# Reading the interface of a minibinder against a Rieske-type ferredoxin

The target is a putative Rieske-type ferredoxin from Methanosarcinales, or possibly one domain of it: MAEYTELCSTEDVPEGEMRSFTTGNNEILVVNLKGEFYALDAICNHMGGKLVKGRLKDNLVICPVHRCRYDVTSGKVKRGAGFLVESFSGKCGDQKAYEVKVEDGKVYVKI

The starting design is a three-helix minibinder of 63 residues: GEFAEEVASMPPPYTELGIMEYELMVFRIYARVRRRRGLPVPPSHLDAHREFAERYLAARRAA

Predicted complex (target, then binder):
């Protein structure tokens, strides 16, 4: 059964920023957008880039390796790796998104 | 693998031209890894590379 796991405090992820946290065998990216917290797998599904080292623009996290762009609210891929890169390496898939709960200044994810 | 690790070690590009240059560099790494393994680069991948290189050169001239 999936259960909520505490990852951090809300203060650990300032507004407009993102941080990664490890729990068990999962590395999870936590994103703070205007006071709302979202969580995705921290490792890009395309080529294994660490999303925390990329960029956050609006609701999109941009992988530093091939610039796949994922909607942080859903994990859905919004822009692929580009014409040339996709021609030989394949398309980016959706990133796994986690249910998030914020209680008493702590961020929990359901794994 | 070797390909993913080498690509991940490169600094991220910041401009649209830089993003195009980045894709070309990724292709070079891809082709090098295949050569080391004795594998040809498929003709369709070479065609895509050629088409993209023309787009890049055009974009560079317009900048």
């Amino acid at each position: 059964m999936a259960e909520y796991t505490e990852l951090c405090s809300t203060e650990d992820v300032p507004e407009g920023e993102m941080r990664s946290f490890t729990t068990g065998n999962n590395e999870i990216l936590v994103v703070n957008l205007k006071g709302e917290f979202y969580a995705l797998d921290a490792i890009c599904n395309h080529m294994g880039g660490k999303l925390v080292k990329g960029r956050l623009k609006d609701n999109l996290v941009i992988c530093p390796v091939h610039r796949c762009r994922y909607d942080v609210t859903s994990g859905k891929v919004k822009r692929g790796a580009g014409f040339l890169v996709e021609s030989f390496s394949g398309k980016c898939g959706d990133q796994k998104a986690y249910e998030v709960k914020v209680e008493d200044g702590k961020v929990y994810v359901k794994i | 693998g070797e390909f993913a690790e080498e690509v991940a070690s490169m600094p991220p590009p910041y401009t649209e031209l830089g993003i195009m240059e980045y894709e070309l560099m990724v292709f070079r790494i891809y082709a090098r890894v295949r050569r080391r393994r004795g594998l040809p680069v498929p003709p369709s991948h070479l065609d895509a590379h050629r088409e993209f290189a023309e787009r890049y050169l055009a974009a560079r001239r317009a900048a």

The site on the target includes a helix bearing Phe83, Leu84, Val85, Ser87 and Phe88, a loop with Pro64, Val65 and His66, and a basic patch of Arg55, Lys57, Arg67, Arg69 and Arg79. All structures and binding effects here come from computation, not from experiment. Each round starts from the best design so far, called the parent.

## p.Tyr14Lys + p.Glu23Gln + p.Tyr30Val

The binder's Tyr14, in a loop, lies against target Arg55. On helix 2, Glu23 hydrogen-bonds to the target backbone at Leu84 and Val85, and Tyr30 meets target Phe88. What happens when lysine, glutamine and valine take their places?

The modelled interface deteriorates sharply, and the parent stays. No reliable binding position emerges, so there are no new contacts to read. Losing either ring or the negative charge could be responsible.

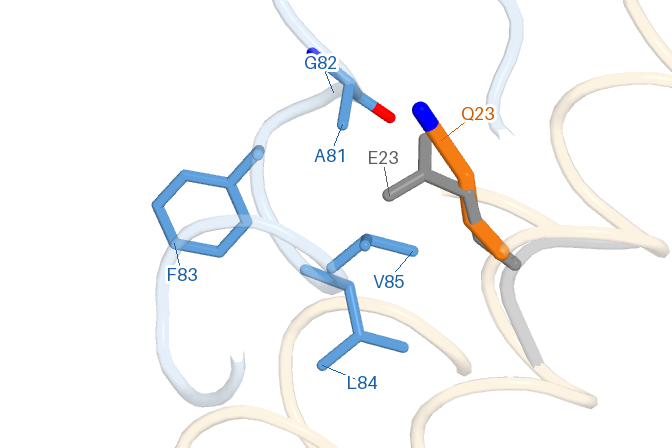
p.Glu23Gln laid onto the parent's pose, with the old side chain gray, the new one orange and target Ala81 to Val85 blue. Throughout, dashed lines are the polar contacts of just the one model drawn; the text counts only contacts that most of the models share.

## p.Glu23Leu + p.Phe27Leu + p.Arg55Glu

Besides its hydrogen bonds, binder Glu23 touches target Gly82, Leu84 and Val85. Phe27 covers target Leu84 and Phe88, and the binder's own Arg55, on helix 3, leans on target Phe83. How do two leucines and a glutamate compare?

They come out far behind in the prediction, with no dependable pose. Leucine suits oily neighbours, but its side chain accepts no hydrogen bonds, which may be part of the cost at position 23.

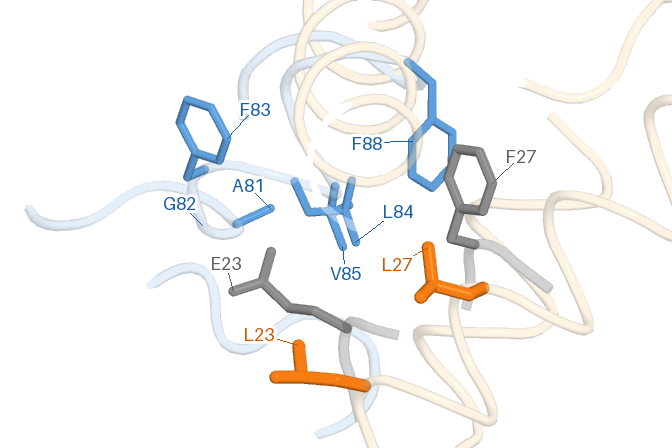
p.Glu23Leu + p.Phe27Leu overlaid on the parent's pose, near target Leu84, Val85 and Phe88.

## p.Leu24Phe + p.Ala48Phe + p.Arg55Gln

Binder Leu24 grazes target Leu84, Ala48 on helix 3 just reaches target Phe83, Leu84 and Ser87, and Arg55 rests on target Phe83. What do two added rings and a glutamine do?

This variant falls behind in the prediction and cannot be placed with confidence. The rings may crowd the target helix, or the arginine's packing may be missed.

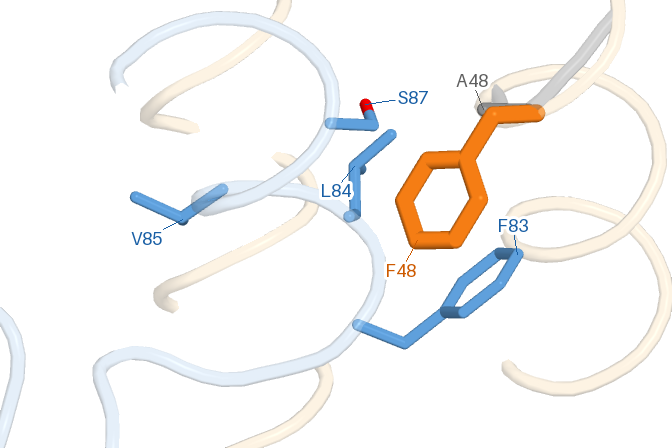
p.Ala48Phe superimposed on the parent's pose, beside target Phe83, Leu84 and Ser87.

## p.Pro12Glu + p.Ile19Asp + p.Val33Ser

In the binder's loop, Pro12 brushes target Pro64. On helix 2, Ile19 lies against target Arg67, while Val33 has no lasting partner. How does the target respond to two acids and a serine?

The modelled interface improves greatly, and this design becomes the parent. Asp19 forms salt bridges with target Arg67, Arg69 and Arg79, Glu12 pairs with target Arg55, and Ser33 stays out of contact. Binder Glu23 adds a hydrogen bond to the backbone of target Phe83. Matching the basic patch's charge is the likely gain, though no replacement is tested alone.

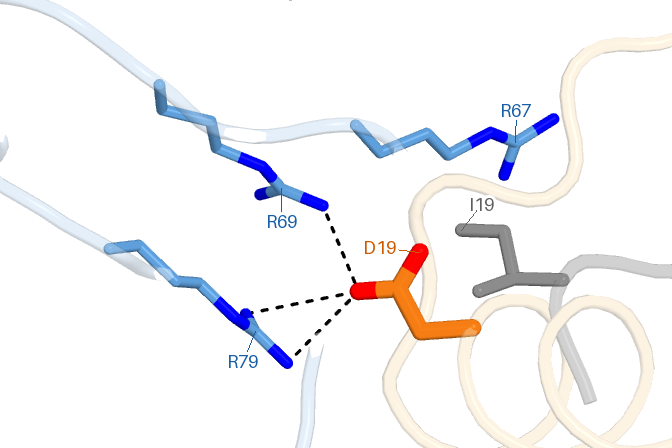
p.Ile19Asp with target Arg67, Arg69 and Arg79.

## p.Glu12Tyr + p.Asp19Gln + p.Phe52Val

Binder Glu12 and Asp19 hold those salt bridges, and Phe52 on helix 3 sits against target Phe83 and Leu84. What if both acids turn neutral and the ring shrinks to valine?

The design comes out behind in the prediction. Tyr12 still touches target Arg55, Gln19 hydrogen-bonds to the backbone of target Ala81, and Val52 keeps the ring's partners. The vanished salt bridges are a plausible cause.

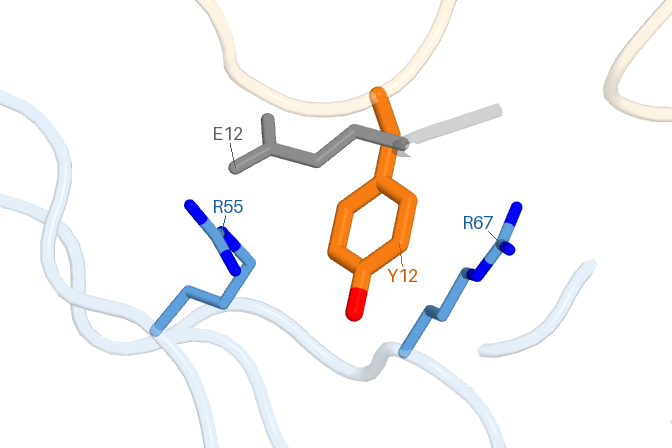
p.Glu12Tyr with target Arg55 and Arg67.

## p.Glu23Arg + p.Leu24Ile

Binder Glu23 now bonds to the target backbone from Phe83 to Val85, while Leu24 only skims target Leu84. Where do arginine and isoleucine leave the design?

Far behind in the prediction, and without a trustworthy pose. The first turn of a helix exposes backbone NH groups, which a carboxylate can cap and arginine cannot. That makes position 23 the likelier source of the loss.

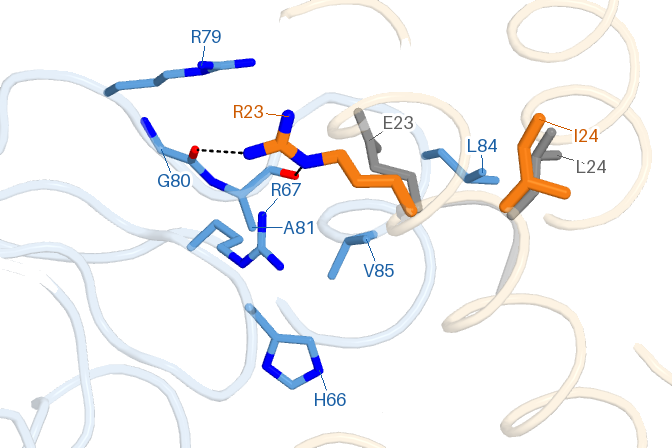
p.Glu23Arg + p.Leu24Ile with target His66, Arg67, Arg79, Leu84 and Val85.

## p.Tyr22Leu + p.Phe52Val + p.Arg55Asp

On binder helix 2, Tyr22 hydrogen-bonds to the backbone of target Pro64 and Val65 and touches target Arg67. Binder Phe52 and Arg55 both contact target Phe83. What follows when all three get smaller?

A large deterioration of the modelled interface follows, leaving the binder's position uncertain. Leucine lacks the tyrosine hydroxyl, and the other replacements probably give target Phe83 less cover.

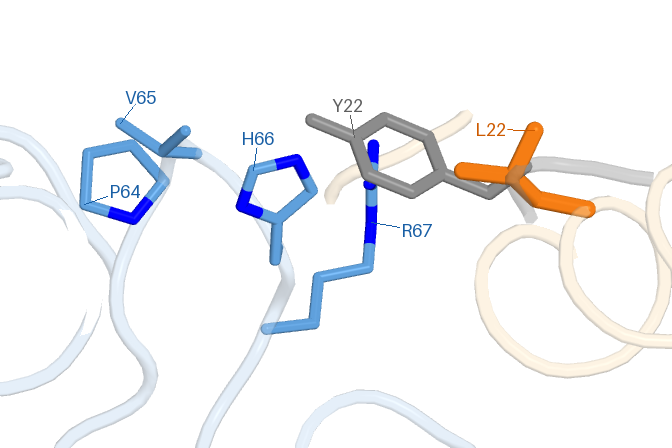
p.Tyr22Leu with target Pro64, Val65, His66 and Arg67.

## p.Val41Ile + p.Glu51Ala + p.Ala59Leu

Binder Val41, in a loop, and Ala59, on helix 3, make no steady contact, while Glu51 touches target Phe83. Does replacing them shift the balance?

The prediction is essentially level, so the parent is kept. None of the new residues holds a target contact, and binder His45 loses its hydrogen bond to the backbone of target Ser87. That bond and the Glu51 contact both appear dispensable.

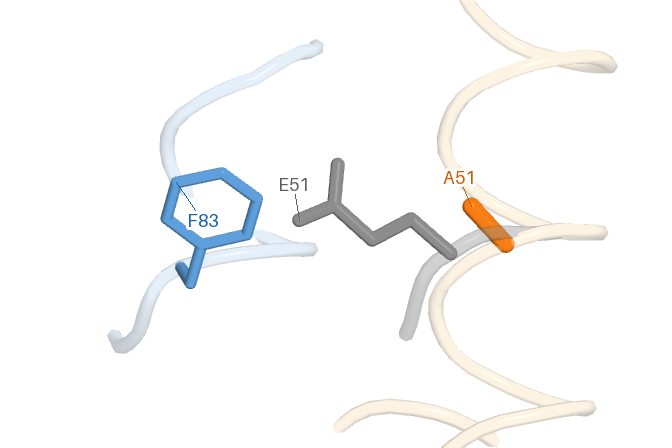
p.Glu51Ala with target Phe83.

## p.Glu12Leu + p.Ala48Gly

Binder Glu12 pairs with target Arg55, and Ala48 lightly touches the target helix. What comes of removing a charge from one and a methyl group from the other?

The modelled interface fares about as before, and the parent remains. Leu12 hydrogen-bonds through its backbone to target Arg67, and Gly48 grazes target Leu84. The salt bridge at position 12 seems optional, pointing to Asp19 as the more useful acid.

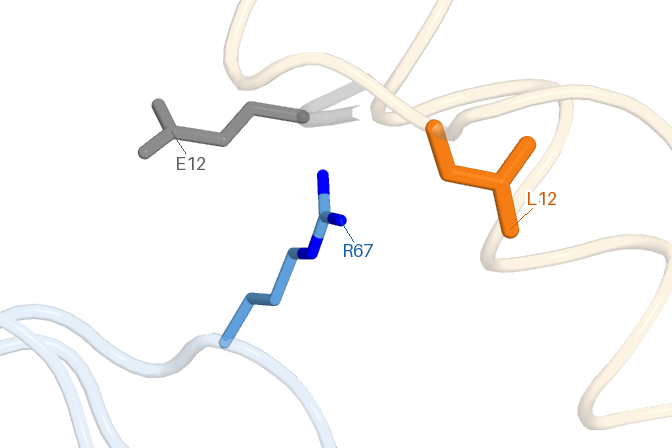
p.Glu12Leu near target Arg67, with the parent laid onto the new pose.

## p.Phe27Lys + p.His49Phe + p.Phe52Pro

The binder's Phe27, His49 and Phe52 all meet target Leu84, and the phenylalanines also reach target Phe88 and Phe83, respectively. How do lysine, phenylalanine and proline fare here?

The modelled interface deteriorates severely, and no convincing pose is found. Lysine would bring charge against a hydrophobic surface, and proline may disrupt helix 3.

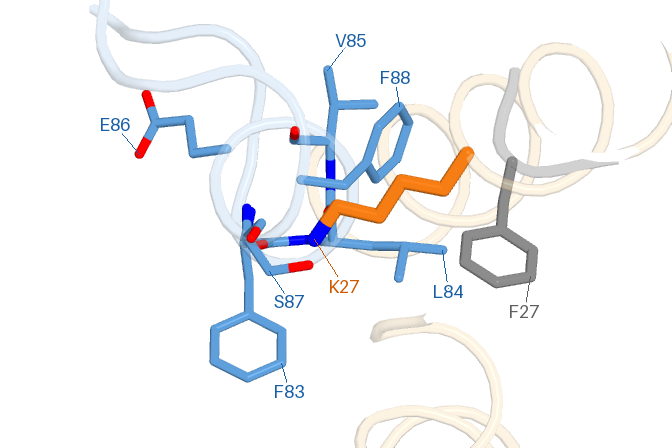
p.Phe27Lys placed on the parent's pose, beside target Phe83 to Phe88.

## p.Glu12Gln + p.Glu23Ile

Binder Glu12 bridges to target Arg55, and Glu23 caps the target helix. What changes with an amide at the first position and a branched hydrocarbon at the second?

This pair comes out behind in the prediction. Gln12 finds no regular partner, and Ile23 touches target Leu84 and Val85 without hydrogen bonding. Binder Glu16 gains a salt bridge to target Arg79. Since position 12 has already shed its charge without evident cost, the missing cap is the better explanation.

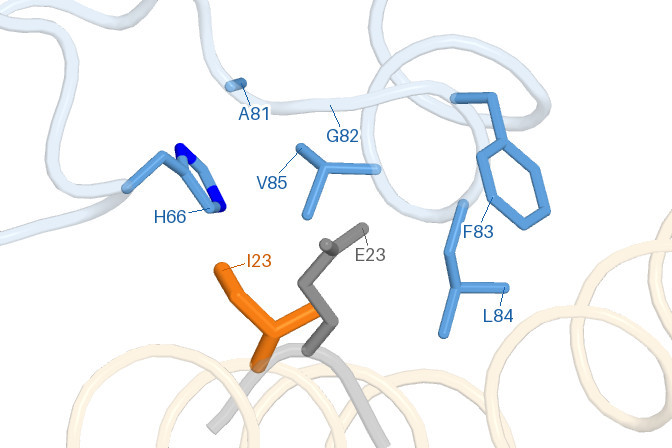
p.Glu23Ile with target His66 and Ala81 to Val85.

## p.Glu12Arg + p.Phe27Glu

Binder Glu12 faces target Arg55, and Phe27 lies over target Leu84 and Phe88. What if the acid becomes a base and the ring becomes an acid?

The prediction puts the variant far behind, with its placement unresolved. The basic patch may repel Arg12, and burying Glu27 against hydrophobic side chains would probably be costly.

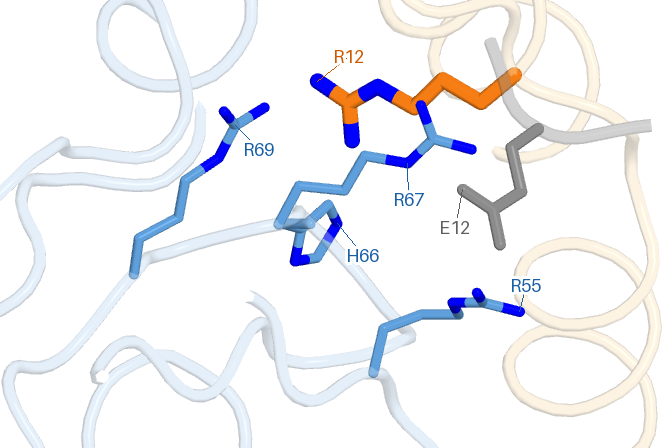
p.Glu12Arg overlaid on the parent's pose, with target Arg55, His66, Arg67 and Arg69.

## p.Tyr14Asp + p.Tyr30Leu

In this parent, Tyr14 nestles against target Arg55, Ile62 and Arg67, and Tyr30 touches target Phe88. How does another acid near the arginines, together with a leucine, compare with the two rings?

The modelled interface deteriorates markedly, with no reliable pose to inspect. Charge may be no substitute for a broad ring at position 14, although Leu30 could share the blame.

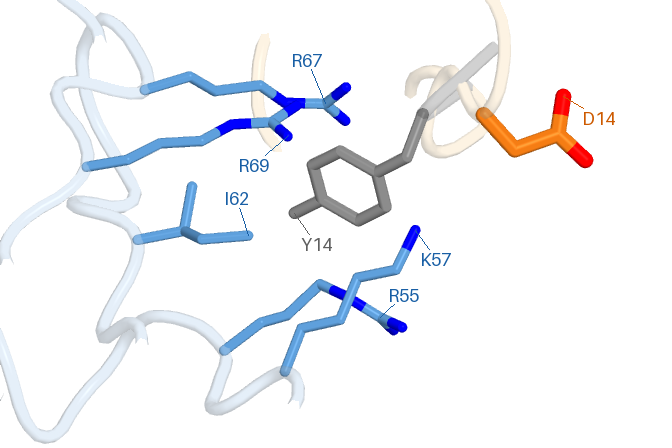
p.Tyr14Asp with target Arg55, Lys57, Ile62, Arg67 and Arg69.

## p.Val7Ala + p.Ala48Val + p.His49Arg

Val7, on binder helix 1, has no steady contact in this parent. Ala48 skims target Phe83, Leu84 and Ser87, and His49 meets target Leu84. What do alanine, valine and arginine bring?

The design comes out ahead in the prediction and becomes the parent. Val48 now packs against the residues that alanine only skims, Arg49 keeps the contact with target Leu84, and Ala7 touches target Val65. Valine plausibly fills a small gap where phenylalanine may be too large, but its share of the gain is not isolated.

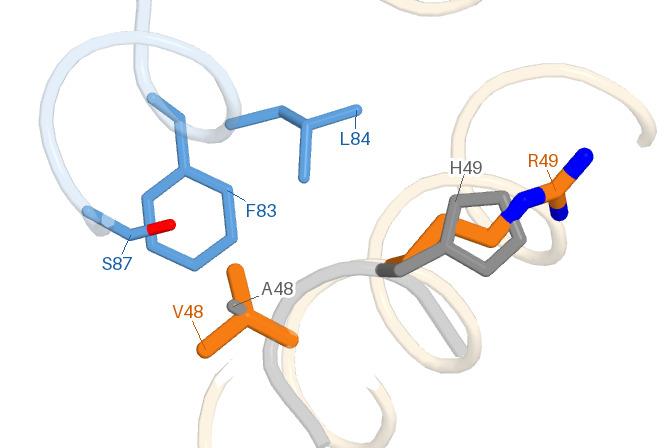
p.Ala48Val + p.His49Arg with target Phe83, Leu84 and Ser87.

## p.Tyr14Asp + p.His45Asp

Binder Tyr14 still lies on target Arg55, Ile62 and Arg67, and His45 on helix 3 touches target Phe88. What happens when both become aspartate?

The variant lands far behind in the prediction. Asp14 forms a salt bridge with target Lys57, but Asp45 has no lasting contact, and binder Asp19 loses its bridge to target Arg67. New charge pairing apparently fails to repay the lost packing and the disturbance nearby.

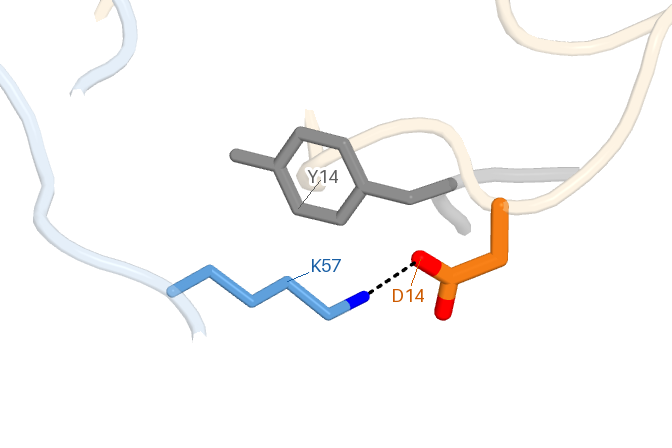
p.Tyr14Asp near target Lys57, with the parent laid onto the new pose.

## p.Asp19Glu + p.Arg55Gln

Binder Asp19 engages target Arg67, Arg69 and Arg79, and binder Arg55 rests on target Phe83. What is the effect of a slightly longer acid and a glutamine?

The modelled interface deteriorates steeply. Glu19 bridges only to target Arg79, and Gln55 makes no steady contact. The acid's reach may matter as well as its charge, though glutamine at 55 also appears in an earlier losing round.

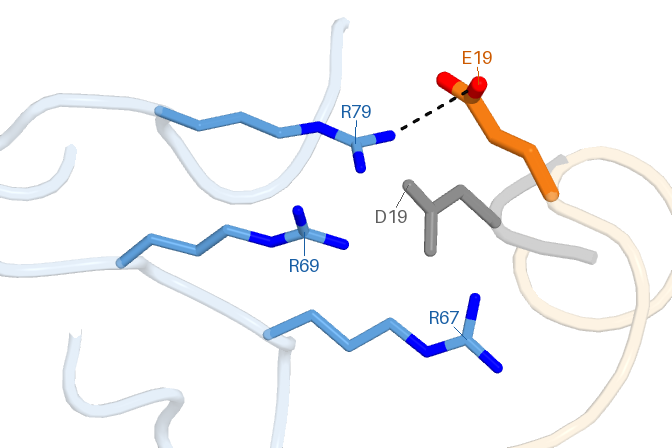
p.Asp19Glu with target Arg67, Arg69 and Arg79.

## p.Asp19Ile + p.Tyr22Val + p.Glu23Met

Along binder helix 2, Asp19 pairs with target arginines, while Tyr22 and Glu23 hydrogen-bond to the target backbone. How does a hydrophobic set perform in their place?

It comes out far behind in the prediction, with no credible pose. None of the new side chains can reproduce those polar interactions, which probably explains the loss.

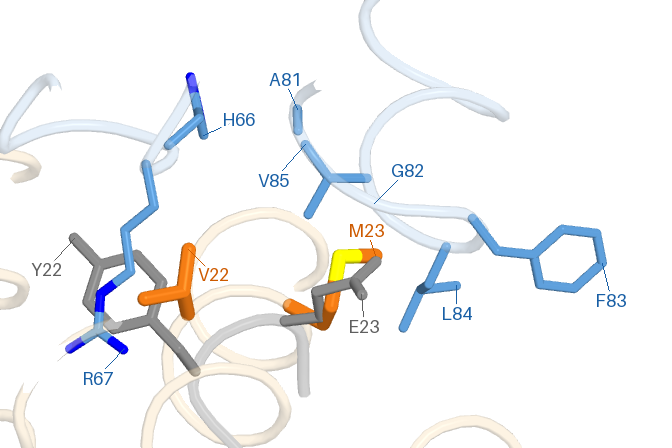
p.Tyr22Val + p.Glu23Met set onto the parent's pose, with target His66, Arg67 and Ala81 to Val85.

## p.Phe3Leu + p.Glu12Pro

Phe3, on binder helix 1, brushes target Val65 and His66, and Glu12 pairs with target Arg55. What results from a leucine and a return to the original proline?

The modelled interface improves, and both replacements are kept. Leu3 has no steady contact, while Pro12 hydrogen-bonds through its backbone to target Arg67. Binder Pro11 loses a similar bond, and Ala4 and Ala7 leave target Val65, so the contacts do not readily explain the gain. Proline may stiffen the loop.

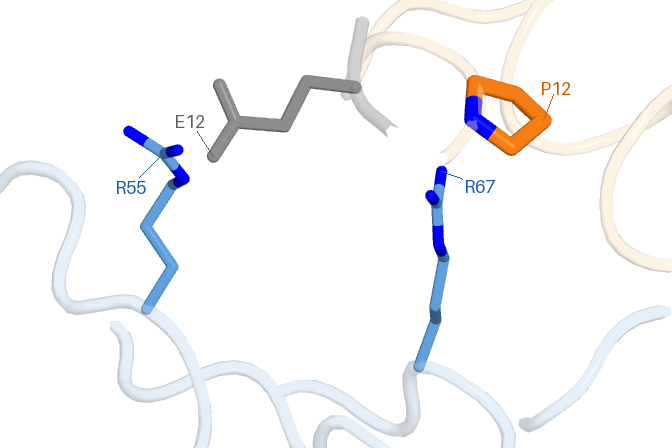
p.Glu12Pro with target Arg55 and Arg67.

## What this target wants from a binder

That last design is the best overall, far ahead of the start in the prediction and with a confidently modelled interface. It carries p.Phe3Leu + p.Val7Ala + p.Ile19Asp + p.Val33Ser + p.Ala48Val + p.His49Arg.

Its sequence is: GELAEEAASMPPPYTELGDMEYELMVFRIYARSRRRRGLPVPPSHLDVRREFAERYLAARRAA

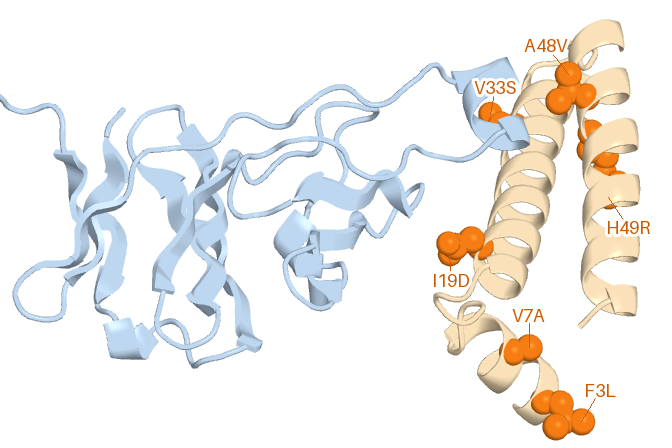
The final complex, with the target pale blue, the binder pale orange and side chains that differ from the start as orange spheres.

The predictions favor well-placed polar groups on binder helix 2: a short acid at 19 among the target's arginines, tyrosine at 22 bonding to the target's loop backbone, and glutamate at 23 capping the target helix. In the binder's loop they favor tyrosine at 14, with the backbone of Pro12 and Pro13 bonding to target Arg67.

Around the target's hydrophobic helix, they favor close packing from binder Val26, Phe27, Tyr30, His45, Arg49, Phe52 and Arg55, with a modest hydrophobic side chain at 48. The acids at binder positions 12 and 51 appear optional.

They disfavor removing the carboxylate at 23, putting charge at 27, trading the ring at 14 for an acid, and possibly crowding 48 or placing proline in helix 3. Because every round combines replacements, each of these preferences remains an inference.